Designing an antibody against an EfeO-type cupredoxin-like domain

The target is an EfeO-type cupredoxin-like domain-containing protein from Ktedonobacter sp., possibly just one domain of it.

Target sequence: MKVNVTLAEYTIVSSETHFHAGMTYYFVVANRGHVVHEFMIMPEKPDGSELPPDLQYKGQLIEIEQIAPGTTMTINYTFSSSAAGRYEIACQMRGHYLAGMKLPIRVTK

Starting antibody Fv: VH: QVQLVESGGGVVQPGRSLRLSCAASGFTFIFSEMHWVRQAPGKGLEWVAVIVLLGVVPYYADSVKGRFTISRDNSKNTLYLQMNSLRAEDTAVYYCARLTYYTTAGGGYDSIWGQGTMVTVSS VL: DIQMTQSPSTLSASVGDRVTITCRASQSVRKYLAWYQQKPGKAPKLLIYKASSLASGVPLRFSGSGSGTEFTLTISSLQPDDFATYYCQQDSPNGTFGQGTKVEIK

Folding the sequences together gives this model.
Amino acid sequence: MKVNVTLAEYTIVSSETHFHAGMTYYFVVANRGHVVHEFMIMPEKPDGSELPPDLQYKGQLIEIEQIAPGTTMTINYTFSSSAAGRYEIACQMRGHYLAGMKLPIRVTK
Amino acid sequence: QVQLVESGGGVVQPGRSLRLSCAASGFTFIFSEMHWVRQAPGKGLEWVAVIVLLGVVPYYADSVKGRFTISRDNSKNTLYLQMNSLRAEDTAVYYCARLTYYTTAGGGYDSIWGQGTMVTVSS
Amino acid sequence: DIQMTQSPSTLSASVGDRVTITCRASQSVRKYLAWYQQKPGKAPKLLIYKASSLASGVPLRFSGSGSGTEFTLTISSLQPDDFATYYCQQDSPNGTFGQGTKVEIK
Repeated sequence: MKVNVTLAEYTIVSSETHFHAGMTYYFVVANRGHVVHEFMIMPEKPDGSELPPDLQYKGQLIEIEQIAPGTTMTINYTFSSSAAGRYEIACQMRGHYLAGMKLPIRVTK
Repeated sequence: QVQLVESGGGVVQPGRSLRLSCAASGFTFIFSEMHWVRQAPGKGLEWVAVIVLLGVVPYYADSVKGRFTISRDNSKNTLYLQMNSLRAEDTAVYYCARLTYYTTAGGGYDSIWGQGTMVTVSS
Repeated sequence: DIQMTQSPSTLSASVGDRVTITCRASQSVRKYLAWYQQKPGKAPKLLIYKASSLASGVPLRFSGSGSGTEFTLTISSLQPDDFATYYCQQDSPNGTFGQGTKVEIK
């Protein structure tokens, strides 16, 4: 299933925010901003604060680093049945997460 | 031409305040991550602060947190450092810099530094 | 702040020597490590970003390697223009510098 994701300063838009374990998704991630962004799927942080440097990537499911302005990157991913829960699409480039580059998503069985 | 010009340095007593300015020209300021870096006489480089594009999120070195404030005025292409509660150990040449070693719109993998402005904190 | 420790603090070398400078981070910075060169009375100059990528106009004799907590800057054949002080800098999450390595003529 194709998922269109658009990154900009400081926004994330996704065509899907509810995912099913065992289904394969084709993420098409476009950076339509002016600076480098990151595409990461990680456990949702309910208070919205930045993680410390040593925890910044803990529990992540997907990462595409260093997506240049004006480029599109792709990744195929299948969520495991043990991955059911609350996550977020995020960019953790310096200051981007705090500026609003986070989007809640769900994974269900 | 790409240029950064710092100003506002001087000699001040401990506990006083100074405001540094950095005028930028020749590049797209609003999309640039901007830094202050200092160097005490005869010493190494010490990172002080960074502010991301559009001026939304600042970060500070532990040595200056709570005392210094980085800010930017994108309409004037100007970076600022408000330095409060100054101490003798803040004595340094202060550089503003675009440390652009990641891809940005209109930039290369190159760093841009000003010539620096001297801040001396002494009684 | 993440502490960045360089070694050696001072290095004496001759033109043509292979020079290696090491930088250690107090916690992982992944690949987000830069190297700068500074000559007396001048602003620093970026040499290497993302641990191993050369900045614009930097000679090929400069190279960087490493990831996580240990990084190396290498000058394969030292030239007269390379006598300077070198700094590593972590760039994620903030921007701390190492204390510097002075490369002097032997």

The site consists mostly of loops, including Glu9 and Tyr10, His34 to Val36, and Met93 to Gly95, along with Glu50, Tyr57, Glu63, Glu65 and Gln66. Binder residues carry a VH or VL label, and unlabeled residues are the target's. Numbering is sequential along each chain.

All structures here are modeled, and the binding outcomes are predicted from them rather than measured. Each design adds swaps to the working design, the best so far, and is compared with it. Swaps carry forward only where stated.

1. VH Phe31Ser + VH Thr103Met gives a predicted loss. VH Met103 in CDR-H3 reaches Val36 and Ala68, but the small serine in CDR-H1 only grazes His34, where phenylalanine had rested. Several CDR-H2 contacts also disappear. The lost packing may outweigh what methionine adds.

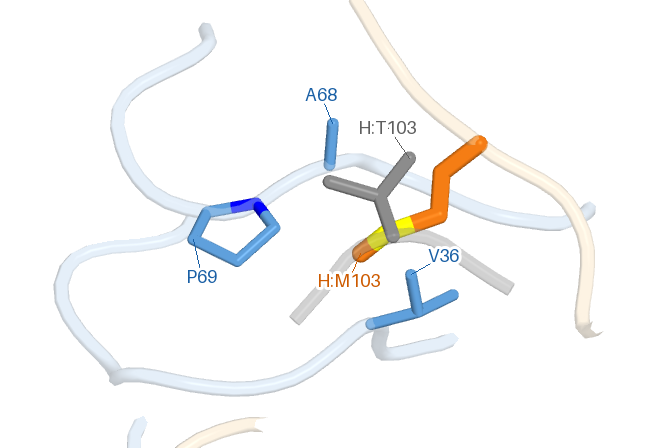
VH Thr103Met is shown with the old side chain in gray, the new one in orange, and target Val36, Ala68 and Pro69 in blue. Each close-up shows one of several predicted models, with close polar atoms joined by dashes; the discussion ignores those that don't recur across predictions.

2. VH Ala105Arg + VL Lys31Tyr + VL Asp91Leu leaves predicted binding about the same. Salt bridges from VL Lys31 to Glu65 and from VL Asp91 to Arg94 vanish. New hydrogen bonds may compensate: VL Tyr31 bonds to Glu65 and Gln66, and VH Arg105 to the Pro69 backbone.

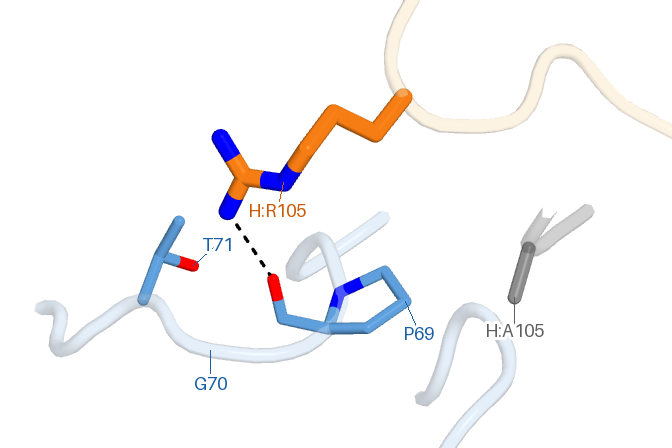
VH Ala105Arg appears near target Pro69, Gly70 and Thr71, with the old binder laid onto the new pose.

3. VH Phe31Tyr + VH Tyr101Asp is more likely to bind, by the model. VH Tyr31 keeps a ring against His34 and adds a hydrogen bond to it. VH position 101 has no steady target contact before or after, though it could act indirectly, so neither swap earns sole credit. Both enter the working design.

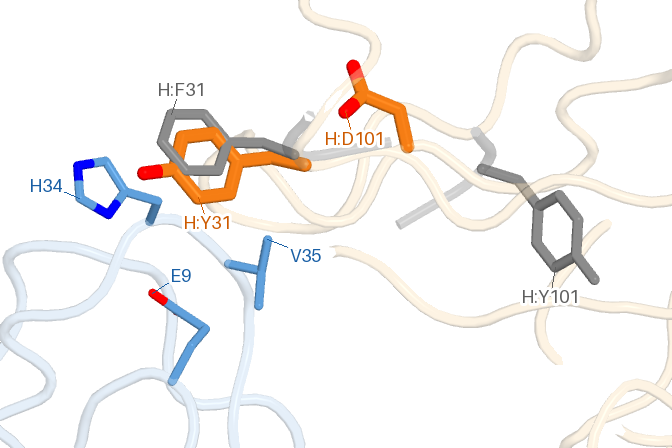
VH Phe31Tyr + VH Tyr101Asp is shown with target Glu9, His34 and Val35.

4. VH Leu53Pro + VL Tyr32Trp + VL Pro93Ser brings a large predicted gain. In CDR-L1, tryptophan trades tyrosine's hydrogen bond to Glu65 for packing against Glu65 and Gln66. VH Pro53 retains the backbone hydrogen bond to Tyr10 and the contact with Val35, while VL Ser93 still meets target Pro53 and Arg94. The broader ring may help, as may a proline-stiffened CDR-H2, but these effects cannot be separated. All three swaps are kept.

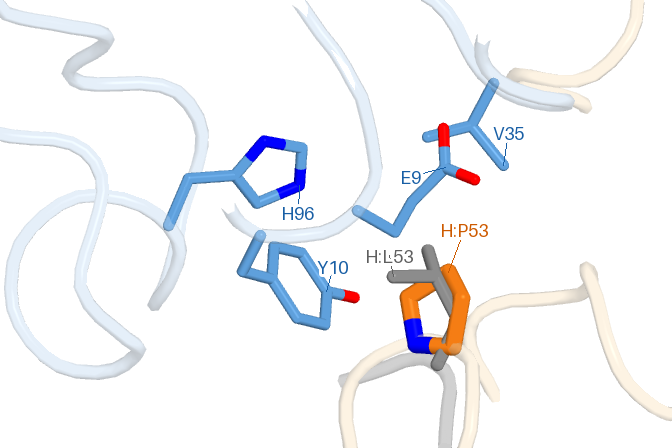
VH Leu53Pro sits among target Glu9, Tyr10, Val35 and His96.

5. VH Tyr31Phe + VH Ala105Met makes little difference to the prediction. Removing the hydroxyl costs the hydrogen bond to His34 but preserves ring packing, while methionine settles against Gln66 and Ala68. Either that bond matters little or the new packing offsets it.

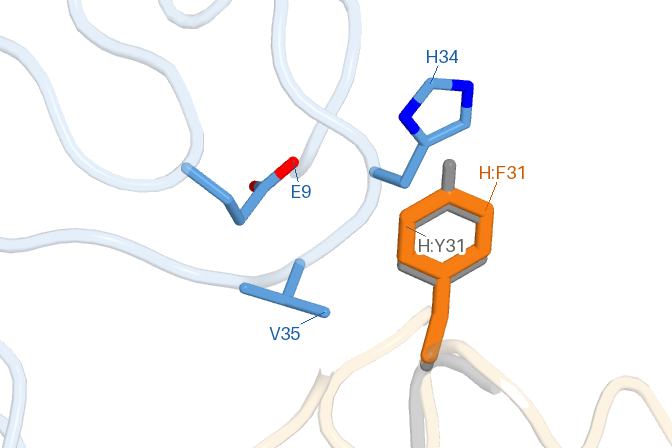
VH Tyr31Phe is drawn beside target Glu9, His34 and Val35.

6. VH Glu33Trp + VL Arg30Leu is far less likely to bind, by the model. VH Glu33 had paired with Arg94, and VL Arg30 with Glu63 and Glu65. Removing both charges plausibly explains the result, but the modeled complex is too uncertain to say what the replacements touch.

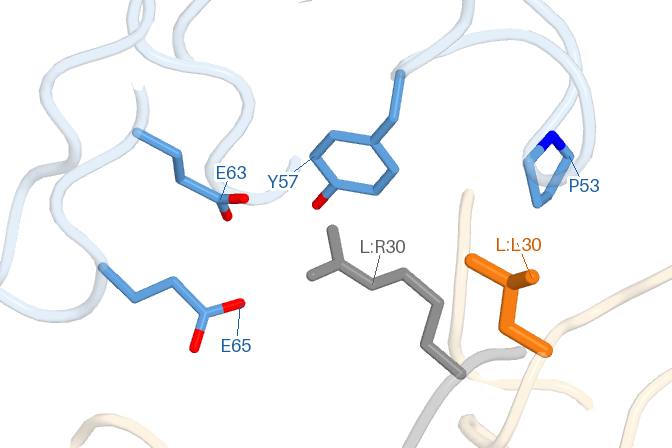
VL Arg30Leu is shown with target Pro53, Tyr57, Glu63 and Glu65.

7. VH Val52Gln + VH Pro53Met comes out as a predicted loss. Glutamine adds a hydrogen bond to the Arg94 backbone, and methionine keeps proline's contacts while reaching Glu9. Although VH Tyr31 slips off Val35, the contacts do not readily explain the decline. CDR-H2 may benefit from proline's rigidity.

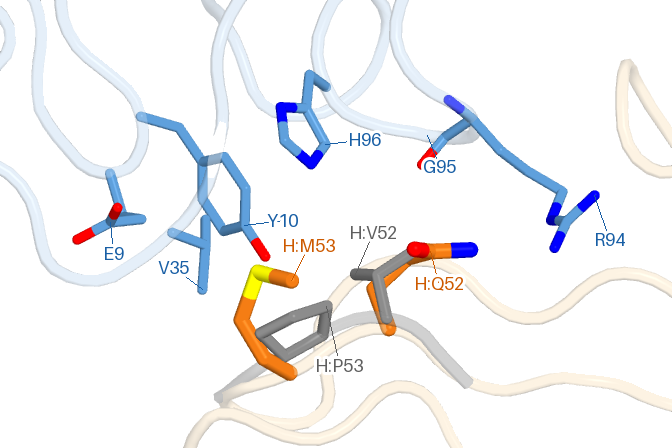
VH Val52Gln + VH Pro53Met appears with target Glu9, Tyr10, Val35 and Arg94.

8. With VH Pro53Glu + VL Arg30Lys, the model finds binding less likely. Glutamate adds hydrogen bonds to Tyr10 and His96. Lysine keeps both salt bridges but loses arginine's hydrogen bond to Tyr57, and the backbone bond to Val36 shifts from VH Tyr102 to VH Thr103. Either swap could be responsible.

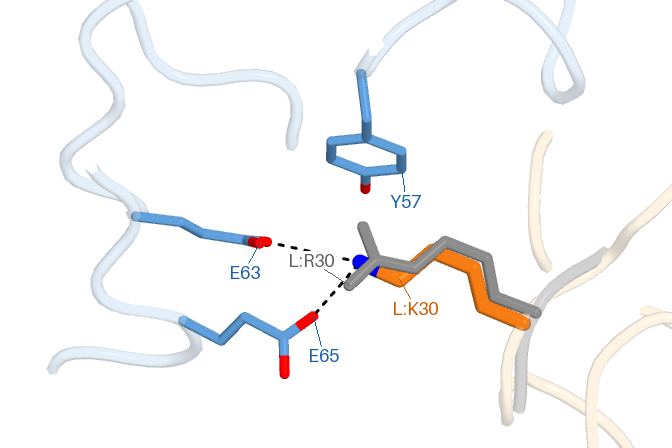
VL Arg30Lys is drawn with target Tyr57, Glu63 and Glu65.

9. VH Val52Gln + VH Pro53Tyr + VL Ser92Tyr produces a large predicted loss. Yet each adds contacts: VH Gln52 with Arg94, VH Tyr53 with Glu9, and VL Tyr92 with target Pro53 and Tyr57. The contacts leave the result unexplained, though fitting larger side chains may strain the loops.

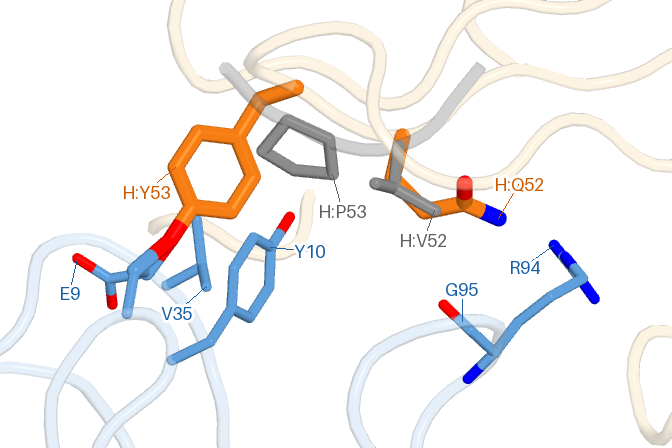
VH Val52Gln + VH Pro53Tyr is shown near target Glu9, Tyr10, Val35 and Arg94.

10. VH Pro53Leu + VH Gly107Ser + VL Asp91Lys is much less likely to bind, by the model. Leucine preserves proline's contacts, and VH position 107 still has no steady partner. In CDR-L3, lysine replaces a salt bridge to Arg94 with a like charge. Since a neutral leucine there was tolerated in design 2, repulsion is a plausible cause.

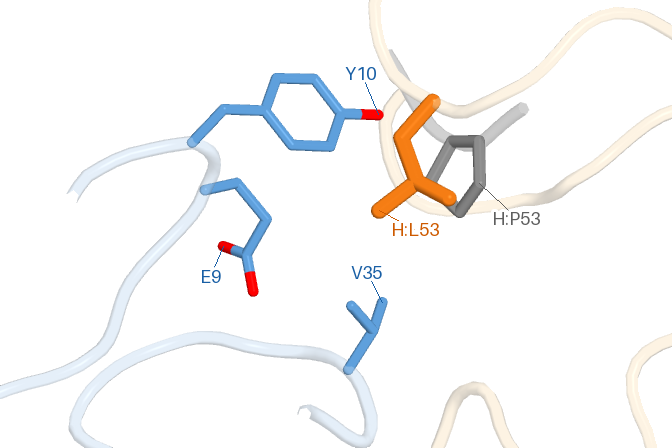
VH Pro53Leu lies beside target Glu9, Tyr10 and Val35.

11. VH Leu54Ile + VH Tyr102Phe leaves the prediction essentially level. Isoleucine leans on Glu9 where leucine leaned on Tyr10. Phenylalanine keeps the backbone-to-backbone hydrogen bond with Val36 and the packing against Val36 and Met93, suggesting that this nonpolar patch has little need of the hydroxyl.

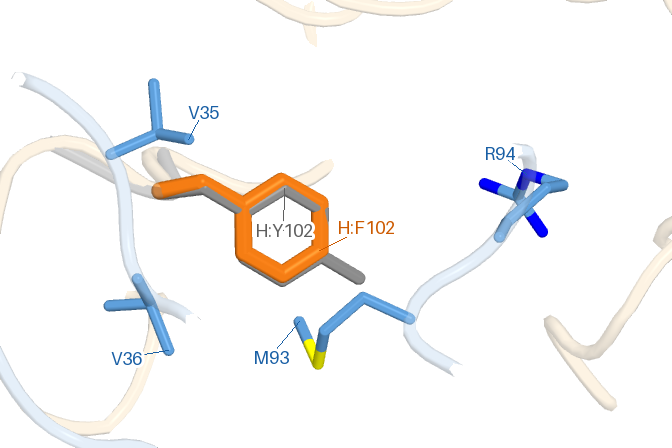
VH Tyr102Phe appears with target Val35, Val36, Met93 and Arg94.

12. VH Glu33Gln + VH Tyr102Ile + VH Ala105Val leads to a large predicted loss. Glutamine still hydrogen-bonds to Arg94 but cannot form a salt bridge. CDR-H3 also rearranges: VH Ile102 keeps Met93 but trades its backbone bond to Val36 for one to Gln66, while VH Val105 meets Val36. Both the missing charge and the shifted loop may contribute.

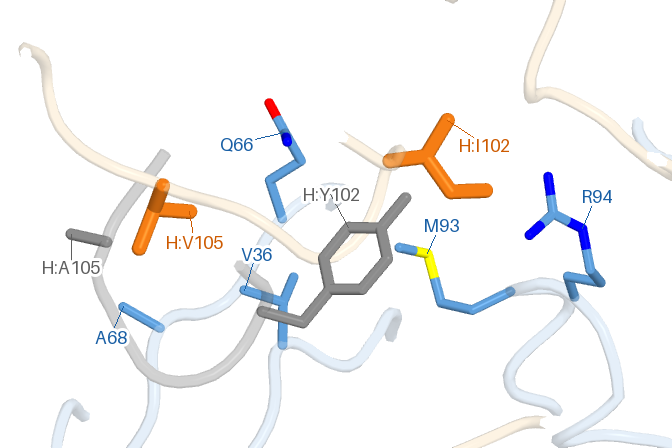
VH Tyr102Ile + VH Ala105Val is shown with target Val36, Gln66, Ala68 and Met93, the old binder overlaid on the new pose.

13. VH Val52Ile + VH Leu54Tyr yields a predicted gain. Isoleucine rests against Tyr10 and Gly95, which valine only brushed. Tyrosine keeps leucine's contact with Tyr10 and adds packing and a hydrogen bond to Glu9. Together they appear to fill out the CDR-H2 surface around the retained proline, and both join the working design.

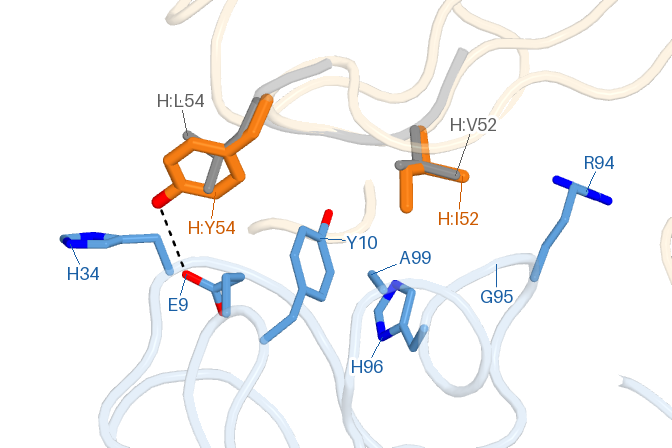
VH Val52Ile + VH Leu54Tyr is drawn near target Glu9, Tyr10, Arg94 and Gly95.

14. VH Val50Glu + VH Tyr54Ile + VL Trp32His makes binding far less likely, by the model. VH Glu50 turns a packing contact with Arg94 into a salt bridge, but VH Glu33 loses its own, as if the acids compete. VH Ile54 gives up Tyr10 and the hydrogen bond to Glu9, and the smaller VL His32 no longer holds Glu65 or Gln66.

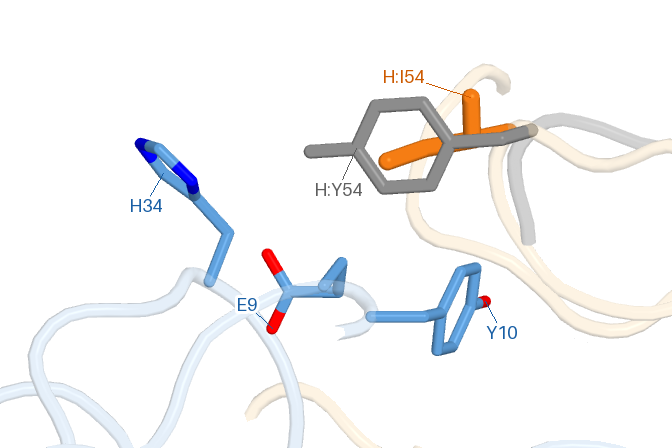
VH Tyr54Ile sits near target Glu9, Tyr10 and His34.

15. For VH Tyr54Asn + VH Gly106Ser + VL Arg30Tyr, the predicted loss is large. Asparagine loses Glu9 and scarcely reaches Tyr10, while serine finds no steady partner. VL Tyr30 only grazes Glu65, giving up arginine's salt bridges and its hold on Tyr57. Two separate patches thus seem to loosen at once.

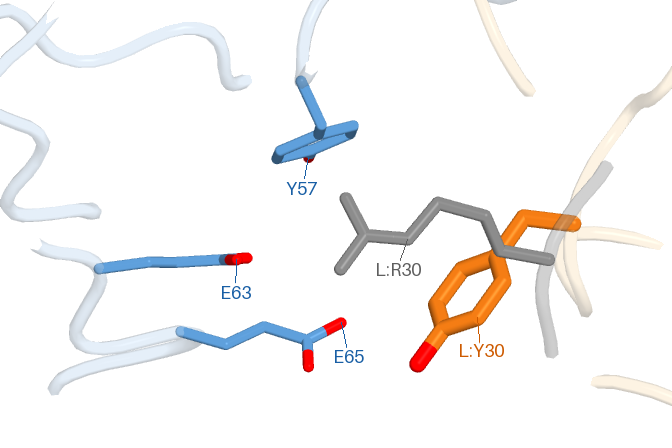
VL Arg30Tyr is shown beside target Tyr57, Glu63 and Glu65.

16. VH Tyr59Trp + VL Arg30Asp results in a large predicted loss. Tryptophan still lies against Glu50 and Arg94 but lacks tyrosine's hydrogen bonds to Glu50 and the Gly95 backbone. Aspartate keeps none of arginine's contacts, probably because it is short and is repelled by Glu63 and Glu65.

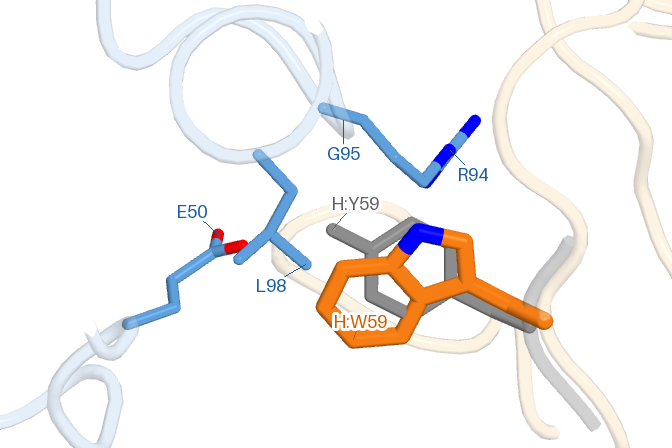
VH Tyr59Trp appears with target Glu50, Arg94, Gly95 and Leu98.

17. VH Tyr31Asn + VL Arg30Leu is far less likely to bind, by the model. Asparagine touches Val35 instead of His34. Leucine nestles against target Pro53 and Tyr57 but cannot pair with the glutamates. Hydrogen bonds from VH Tyr54 to Glu9 and VH Tyr102 to Val36 also go, suggesting a wider disturbance.

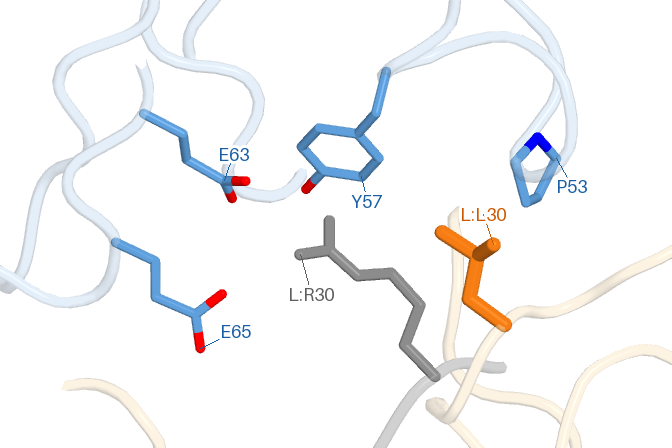
VL Arg30Leu is drawn among target Pro53, Tyr57, Glu63 and Glu65.

The best overall is design 13, which the model finds far more likely to bind than the start, with a confidently predicted interface. It carries VH Phe31Tyr + VH Val52Ile + VH Leu53Pro + VH Leu54Tyr + VH Tyr101Asp + VL Tyr32Trp + VL Pro93Ser.

Final sequences: VH: QVQLVESGGGVVQPGRSLRLSCAASGFTFIYSEMHWVRQAPGKGLEWVAVIIPYGVVPYYADSVKGRFTISRDNSKNTLYLQMNSLRAEDTAVYYCARLTDYTTAGGGYDSIWGQGTMVTVSS VL: DIQMTQSPSTLSASVGDRVTITCRASQSVRKWLAWYQQKPGKAPKLLIYKASSLASGVPLRFSGSGSGTEFTLTISSLQPDDFATYYCQQDSSNGTFGQGTKVEIK

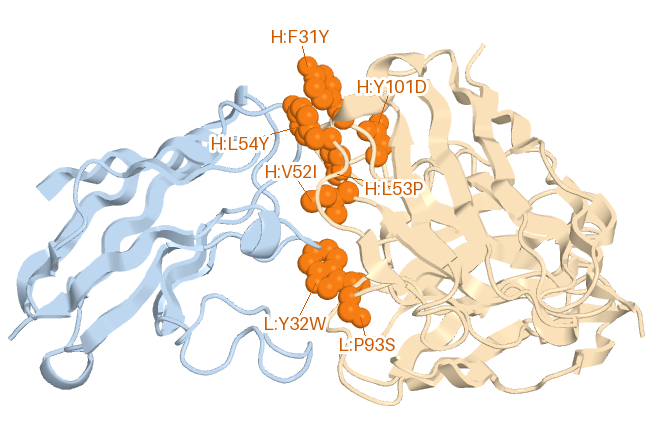
The final complex shows the target in pale blue, the binder in pale orange, and side chains changed from the start as orange spheres.

The predictions favor a binder that complements two charged patches. Target Arg94 pairs with VH Glu33 and VL Asp91, while Glu63 and Glu65 suit a long positive side chain at VL position 30, where arginine also bonds to Tyr57. Every design replacing that arginine fares worse, though always with other swaps present.

Around these charges, the predictions favor aromatic rings: VH Tyr31 against His34, VH Tyr54 against Glu9 and Tyr10, VH Tyr59 bonding to Glu50 and Gly95, VH Tyr102 against Val36 and Met93, and VL Trp32 against Glu65 and Gln66. Phenylalanine appears tolerable at VH positions 31 and 102. CDR-H2 does best with nonpolar VH Ile52 beside rigid VH Pro53.

The predictions argue against reversing interface charges, crowding another acid onto Arg94, replacing the contacting rings with small side chains, or giving up that proline merely to add contacts.